Biochemist: The target is an HTH TetR-type domain-containing protein: MPTPESEPARPHRLPAAEGVTGPVPGTGPGGAAQPVRALADRKRQPSGDEARGRAMRAAISAIAEKGTAAVRMSDIAARAGMSTGHILYHFGKKDRLLLEVLAWSEADLGARFQQAADEAASPAEKLALFVRYYLPRHQGDERYALWTQVLAQRHDDAGRHLLTALSDAWEERLEAILREGQALGRFAAVDPSEFVIRAVAMLNGLSGDVMFGRSRWQHASAHSFALSALERELRPGGRA

The starting binder is a nanobody: EVQLVESGGGLVQAGGSLRLSCVASGINANLYFMAWYRQPPGNERDWVATIYLDITVYADSVKGRFTVSRDNAKNTLYLQMNSLEPEDTATYYCWDNNREIWGQGTLVTVSS

Here is the predicted structure of the unmutated complex.
Amino acid sequence: MPTPESEPARPHRLPAAEGVTGPVPGTGPGGAAQPVRALADRKRQPSGDEARGRAMRAAISAIAEKGTAAVRMSDIAARAGMSTGHILYHFGKKDRLLLEVLAWSEADLGARFQQAADEAASPAEKLALFVRYYLPRHQGDERYALWTQVLAQRHDDAGRHLLTALSDAWEERLEAILREGQALGRFAAVDPSEFVIRAVAMLNGLSGDVMFGRSRWQHASAHSFALSALERELRPGGRA
Amino acid sequence: EVQLVESGGGLVQAGGSLRLSCVASGINANLYFMAWYRQPPGNERDWVATIYLDITVYADSVKGRFTVSRDNAKNTLYLQMNSLEPEDTATYYCWDNNREIWGQGTLVTVSS
Repeated sequence: MPTPESEPARPHRLPAAEGVTGPVPGTGPGGAAQPVRALADRKRQPSGDEARGRAMRAAISAIAEKGTAAVRMSDIAARAGMSTGHILYHFGKKDRLLLEVLAWSEADLGARFQQAADEAASPAEKLALFVRYYLPRHQGDERYALWTQVLAQRHDDAGRHLLTALSDAWEERLEAILREGQALGRFAAVDPSEFVIRAVAMLNGLSGDVMFGRSRWQHASAHSFALSALERELRPGGRA
Repeated sequence: EVQLVESGGGLVQAGGSLRLSCVASGINANLYFMAWYRQPPGNERDWVATIYLDITVYADSVKGRFTVSRDNAKNTLYLQMNSLEPEDTATYYCWDNNREIWGQGTLVTVSS
């Protein structure tokens, strides 16, 4: 796995976990979730969108300092070198901007995950990467907070379907890892869809514990605890 | 102020194709978070597709037949509609999610 110095640098204000609000109904039927490969083939920011990218990074920075509840559009504008009027004109009110920040940051995280997974030597390594990218890094993880706030907002159809597609992308990544490992004879022949449902439910529950500062595992991390459970279920060779 | 103008609608036989355009005009127009909706005769508007950056999402009824795309240089959003069915008959609208504005709509009629 990555060396201590080579662990992928990520926007540290945005956490790895996406579905941390307990029972996130994150696997909605949604429109076609984009295939994991399609998301990985995209740039983290579209070419020619550097000004919007600056505004998005400014939003992430402001959220990291003040939290999603306290951050104001003026805080974001100041960090981006824009007037508040310009931010409102381009993005609308805070709730709409937060959905865009979430979508942008999730696309970026997904691309980084796919790059790391493409370099992994085995499906087991990809599974470990998935868990690391999925779970929050620490209490107060801003990505978890952002997901929670955006999920609590009212959305029109376009927004709801975008939000569903973001959640579906992570489930599709996990399913792809499982199917690869099964095709190679490295993972047990569990039903891929049922495995994904169980795994995501467990990961979401553990994400909540991390965010609340509940460290009930007697091992190094929620990551190693979750990975142990998943690997036990995927162990080939027998009925347990 | 941004305005959205759809075009490209018309009469087409079932199985045919059309490409709709939505041109955004005005200072600082952009098309980063957009959607297509349609309103069948006598019915409410239904969501068709969403595009945000490079992410596209489609209603189940159009998946595989419709493709949304964007040309930022022309400030134009497209909806390519293939394998059209009579049930696709509707007025099609583009929607700018951030500014909460609709275009005027363009009528698509699919004859059987």

Where do they meet?

Structural biologist: Every structure and binding outcome here is computed, not measured. Numbering runs sequentially along each chain, without an antibody scheme. The site is mostly helical, spanning target Asp49 and Arg52, Tyr89 to Trp104, and Asp156 to Ala165. All three nanobody CDR loops touch it, as do framework Tyr37 and Trp47.

Biochemist: In CDR3, Arg99 rests against target Tyr89. What does R99L do?

Structural biologist: It is disfavored by the calculation, and no reliable pose emerges. Leucine may lack the reach or polarity this spot needs.

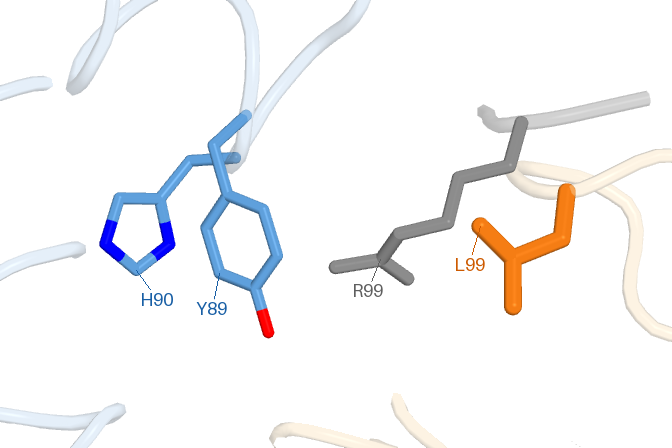
R99L beside target Tyr89 and His90, with the old side chain gray, the new one orange and target residues blue. Throughout, dashed lines are the polar contacts of just the one model drawn; some don't hold up in repeat predictions, and the text doesn't count them.

Biochemist: And D54W? Asp54, in CDR2, has no consistent target partner.

Structural biologist: That is predicted to be damaging, and the binder's placement becomes uncertain. Lost contacts cannot explain it; perhaps a large hydrophobe suits this position poorly.

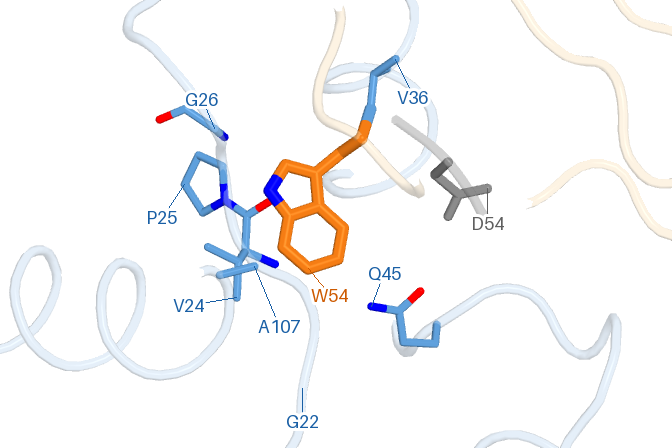
D54W with target Val24, Pro25, Val36 and Gln45.

Biochemist: CDR3's Asn98 touches target Phe91 and hydrogen-bonds to target Glu100 and the His90 backbone. What about N98S?

Structural biologist: The calculation favors it, so it becomes the template for further mutations. The pose shifts, and serine keeps the Phe91 and Glu100 contacts without the His90 bond. A smaller polar residue probably lets the loop settle better.

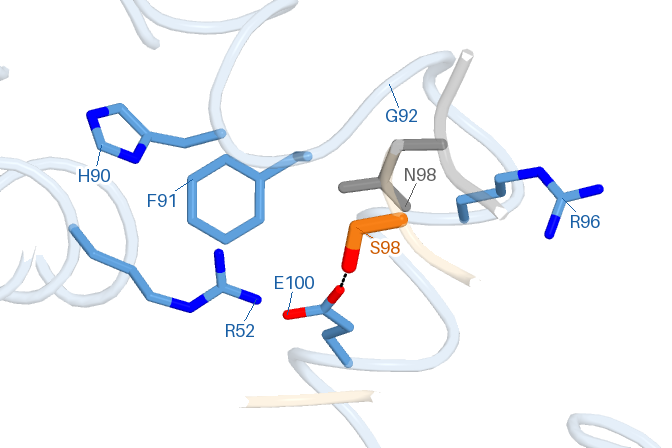
N98S among target His90, Phe91 and Glu100.

Biochemist: Take N30D+T56K+S98D. CDR1's Asn30 now touches target Gly48, CDR2's Thr56 has no regular partner, and Ser98 has those two contacts.

Structural biologist: This mutant is strongly disfavored, with no dependable pose. Asp98 might repel target Glu100, but three simultaneous mutations leave the blame unassigned.

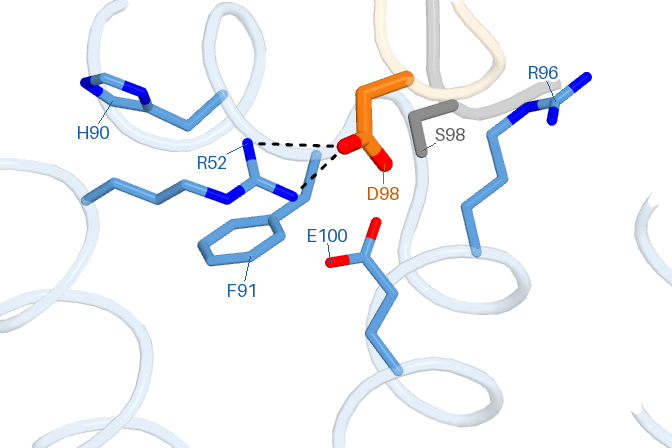
S98D near target Arg52, Phe91 and Glu100.

Biochemist: And N30D alone, at that Gly48 contact?

Structural biologist: It is disfavored, although Asp30 forms a salt bridge with target Arg52. Possibly the pairing fails to repay the cost of stripping water from the charges. The triple mutant's larger loss suggests its other mutations added harm.

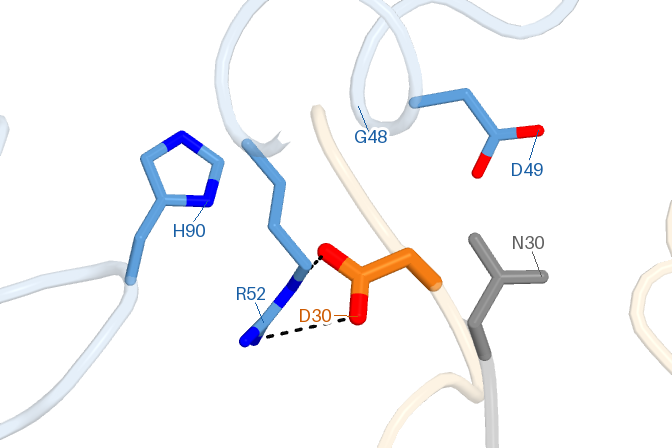
N30D beside target Gly48, Asp49 and Arg52.

Biochemist: Leu53 in CDR2 leans on target Trp104. How does L53W fare?

Structural biologist: It is predicted to be damaging. Tryptophan keeps that contact and reaches target Leu39 and Gln45, but binder Ile55 loses target Leu162. The added bulk may unseat the rest of the loop.

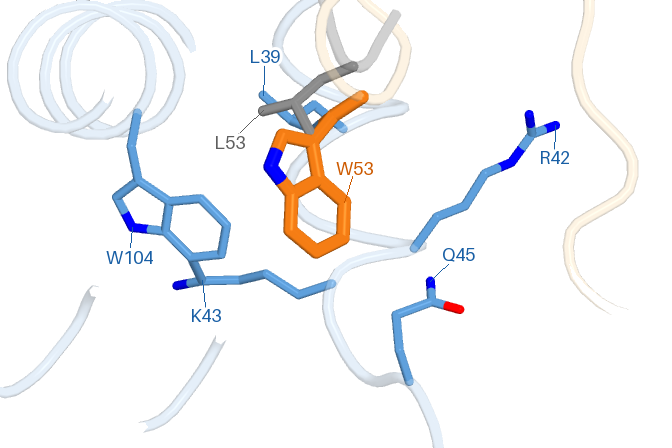
L53W with target Leu39, Gln45 and Trp104.

Biochemist: What about S98H, where serine meets target Phe91 and Glu100?

Structural biologist: The calculation strongly disfavors it and cannot place the binder reliably. The ring is probably too large for this spot.

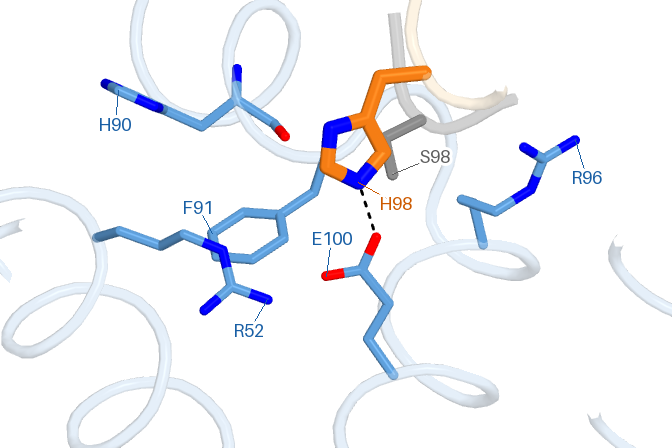
S98H among target His90, Phe91 and Glu100.

Biochemist: The binder's own Glu100, in CDR3, lies against target Arg96 and forms a salt bridge with it. What happens with E100W?

Structural biologist: It is predicted to be severely damaging, leaving no trustworthy pose. Tryptophan cannot supply the negative charge, which suggests that this pairing matters.

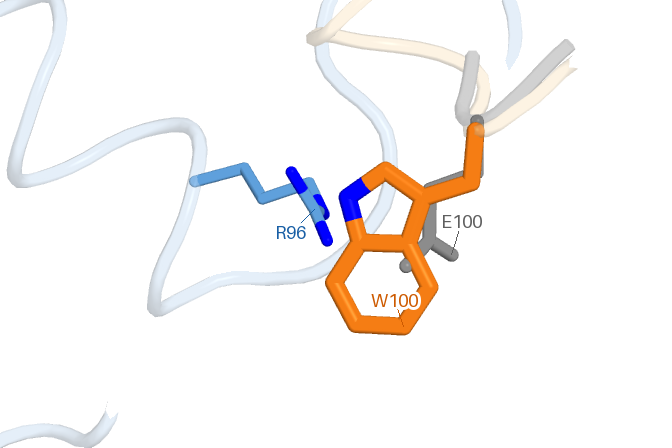
E100W laid onto the template's pose, beside target Arg96.

Biochemist: Consider N30S+D54E+T56K. Of the old residues, only Asn30 has a steady contact, with target Gly48.

Structural biologist: This mutant is favored and becomes the template. Ser30 and Lys56 have no lasting partners, and Glu54 only grazes target Gln34. Binder Tyr37 gains packing against target Ala158, while binder Arg99 leaves target Tyr89. These contacts don't clearly explain the gain, and no single mutation can claim it.

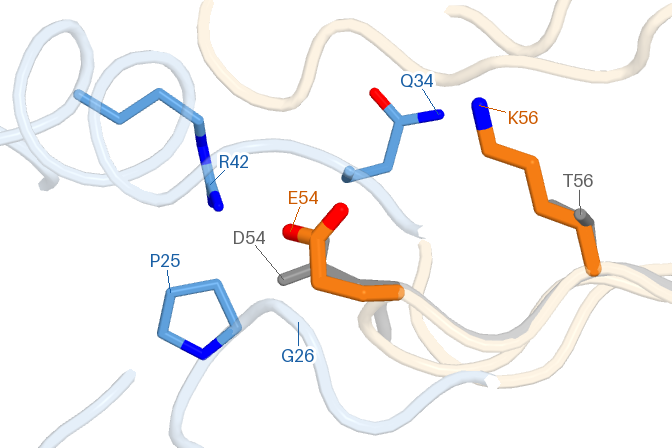
D54E+T56K near target Gln34 and Arg42, with the old binder laid onto the new pose.

Biochemist: CDR2's Thr50 just brushes target Ala158. What does T50W give?

Structural biologist: A strongly disfavored mutant. Tryptophan meets target Trp104 and Ala107, but in a different binding pose, probably because the earlier arrangement has no room for it.

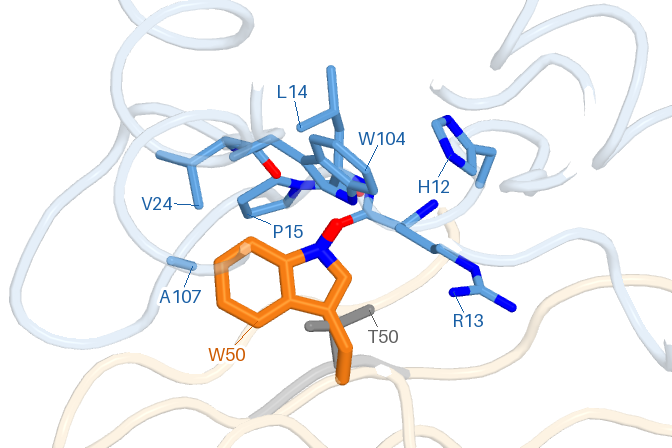
T50W with target Trp104 and Ala107, the old binder laid onto the new pose.

Biochemist: Phe33 in CDR1 nestles against target Leu99, Glu100, Ala158 and Leu162. And F33Y?

Structural biologist: That is predicted to be highly damaging, and the docking becomes uncertain. The added hydroxyl may find neither space nor a hydrogen-bond partner in this largely nonpolar patch.

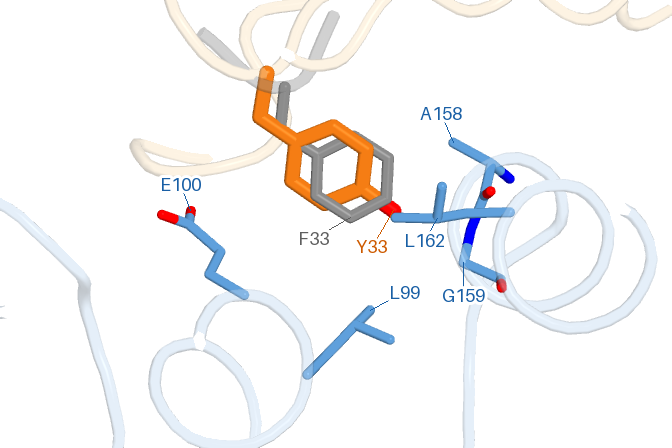
F33Y among target Leu99, Glu100, Ala158 and Leu162.

Biochemist: How about E54L, where glutamate skims target Gln34?

Structural biologist: The calculation disfavors it. Leucine finds no stable contact. Together with D54W, this suggests that the position prefers an acidic or polar residue to a greasy one.

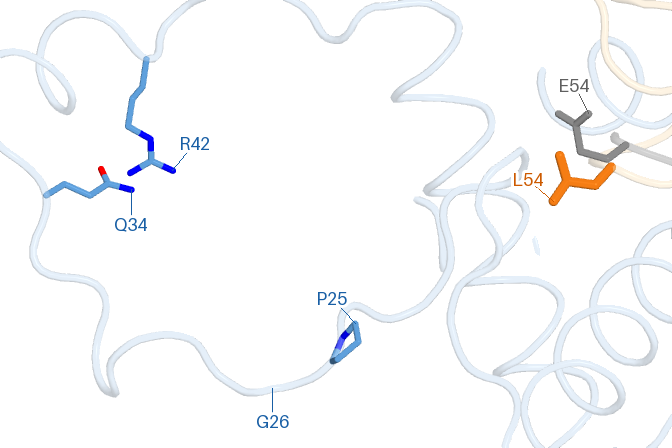
E54L near target Gln34 and Arg42.

Biochemist: CDR2's Tyr52 touches target Glu100, Ala103, Trp104 and Leu162, and hydrogen-bonds to that glutamate's backbone. What of Y52R?

Structural biologist: It is heavily disfavored, with no convincing pose. Arginine could in principle pair with the glutamate, but apparently cannot replace an aromatic ring lying between helices.

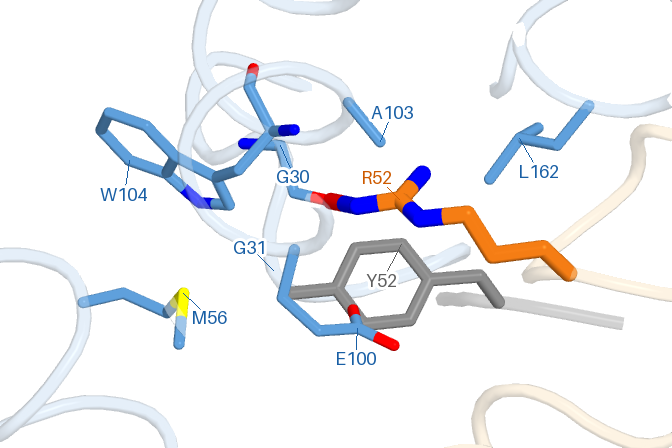
Y52R among target Glu100, Ala103, Trp104 and Leu162.

Biochemist: Asn97 in CDR3 hydrogen-bonds to target Arg96 and Asp156. What does N97Y do?

Structural biologist: It is predicted to be advantageous and joins the template. Tyr97 has a backbone hydrogen bond with target Arg96 and lies against Arg96, Leu99, Asp156 and Gly159. That broader packing plausibly drives the gain.

Its neighbors adjust too. Binder Thr50 bonds to the target's Ala158 backbone, and binder Tyr52 switches its bond from the backbone to the side chain of target Glu100. Binder Phe33 loses target Glu100 and Ala158, and binder Arg99 comes near the like-charged target Arg52.

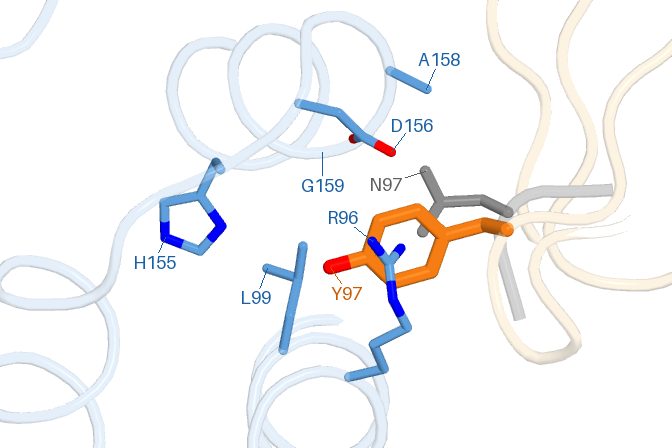
N97Y with target Arg96, Leu99, Asp156 and Gly159.

Biochemist: And Y52N+E54L+Y97Q? The two tyrosines make the contacts just described, while Glu54 now has no steady partner.

Structural biologist: The calculation strongly disfavors this mutant and settles on no credible pose. Removing two rings probably strips away much packing, though E54L was already disfavored alone and their shares cannot be separated.

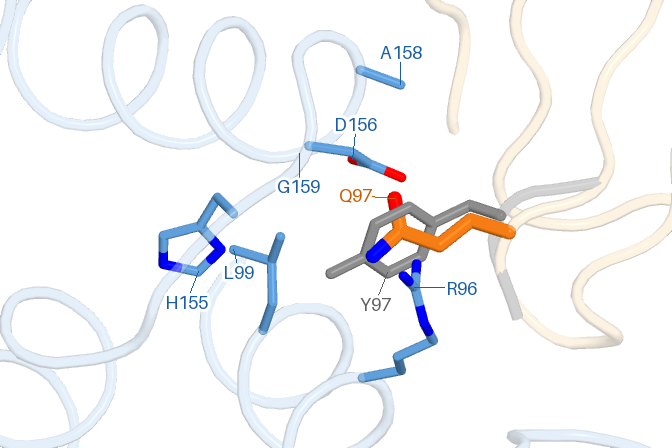
Y97Q laid onto the template's pose, near target Arg96, Leu99 and Asp156.

Biochemist: Binder Ser98 now hydrogen-bonds to target Arg52 and Glu100 and touches Phe91. What about S98W?

Structural biologist: It is predicted to be very damaging. Tryptophan presses against target Arg96 and Glu100 without serine's hydrogen bonds, and the pose shifts. Binder Val2 and Ile27 lose their contacts with target Tyr89, and binder Tyr32 loses its bond to target Asp49. As with histidine, crowding seems likely.

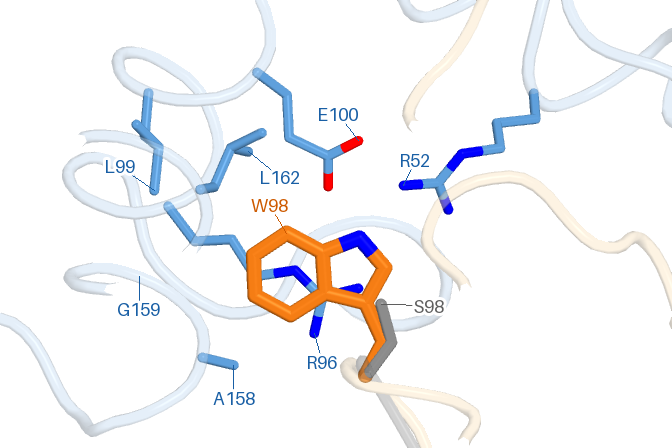
S98W near target Arg52, Arg96 and Glu100, with the old binder laid onto the new pose.

Biochemist: Which design comes out best overall?

Structural biologist: The template carrying N30S+D54E+T56K+N97Y+N98S: EVQLVESGGGLVQAGGSLRLSCVASGINASLYFMAWYRQPPGNERDWVATIYLEIKVYADSVKGRFTVSRDNAKNTLYLQMNSLEPEDTATYYCWDYSREIWGQGTLVTVSS

It is strongly favored over the start, and its interface is predicted with confidence.

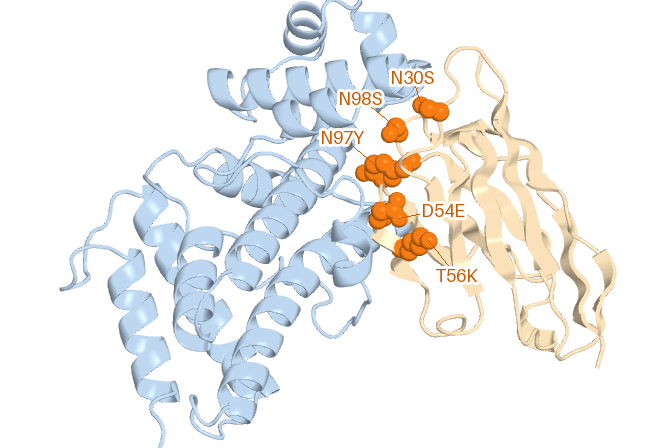
The final complex, target pale blue and binder pale orange, with side chains that differ from the start as orange spheres.

Biochemist: So what does this target want from a binder?

Structural biologist: The predictions favor an aromatic core of binder Phe33, Tyr52 and Tyr97 over the patch containing target Leu99, Ala103, Trp104 and Leu162, flanked by binder Leu53 and Ile55. In CDR3 they favor a small, neutral hydrogen-bonding residue at 98, arginine at 99 beside target Tyr89, and glutamate at 100 facing target Arg96. Binder Ile27, Asn28 and Tyr32 hold one edge and Tyr37, Trp47 and Trp95 the other, though no mutant tests them.

They disfavor bulk at binder positions 50, 53 and 98, a hydroxyl on the ring at 33, arginine at 52, aspartate at 30, and hydrophobes replacing the acid at 54. In these models, a new contact is no guarantee of improvement, especially when existing ones are displaced.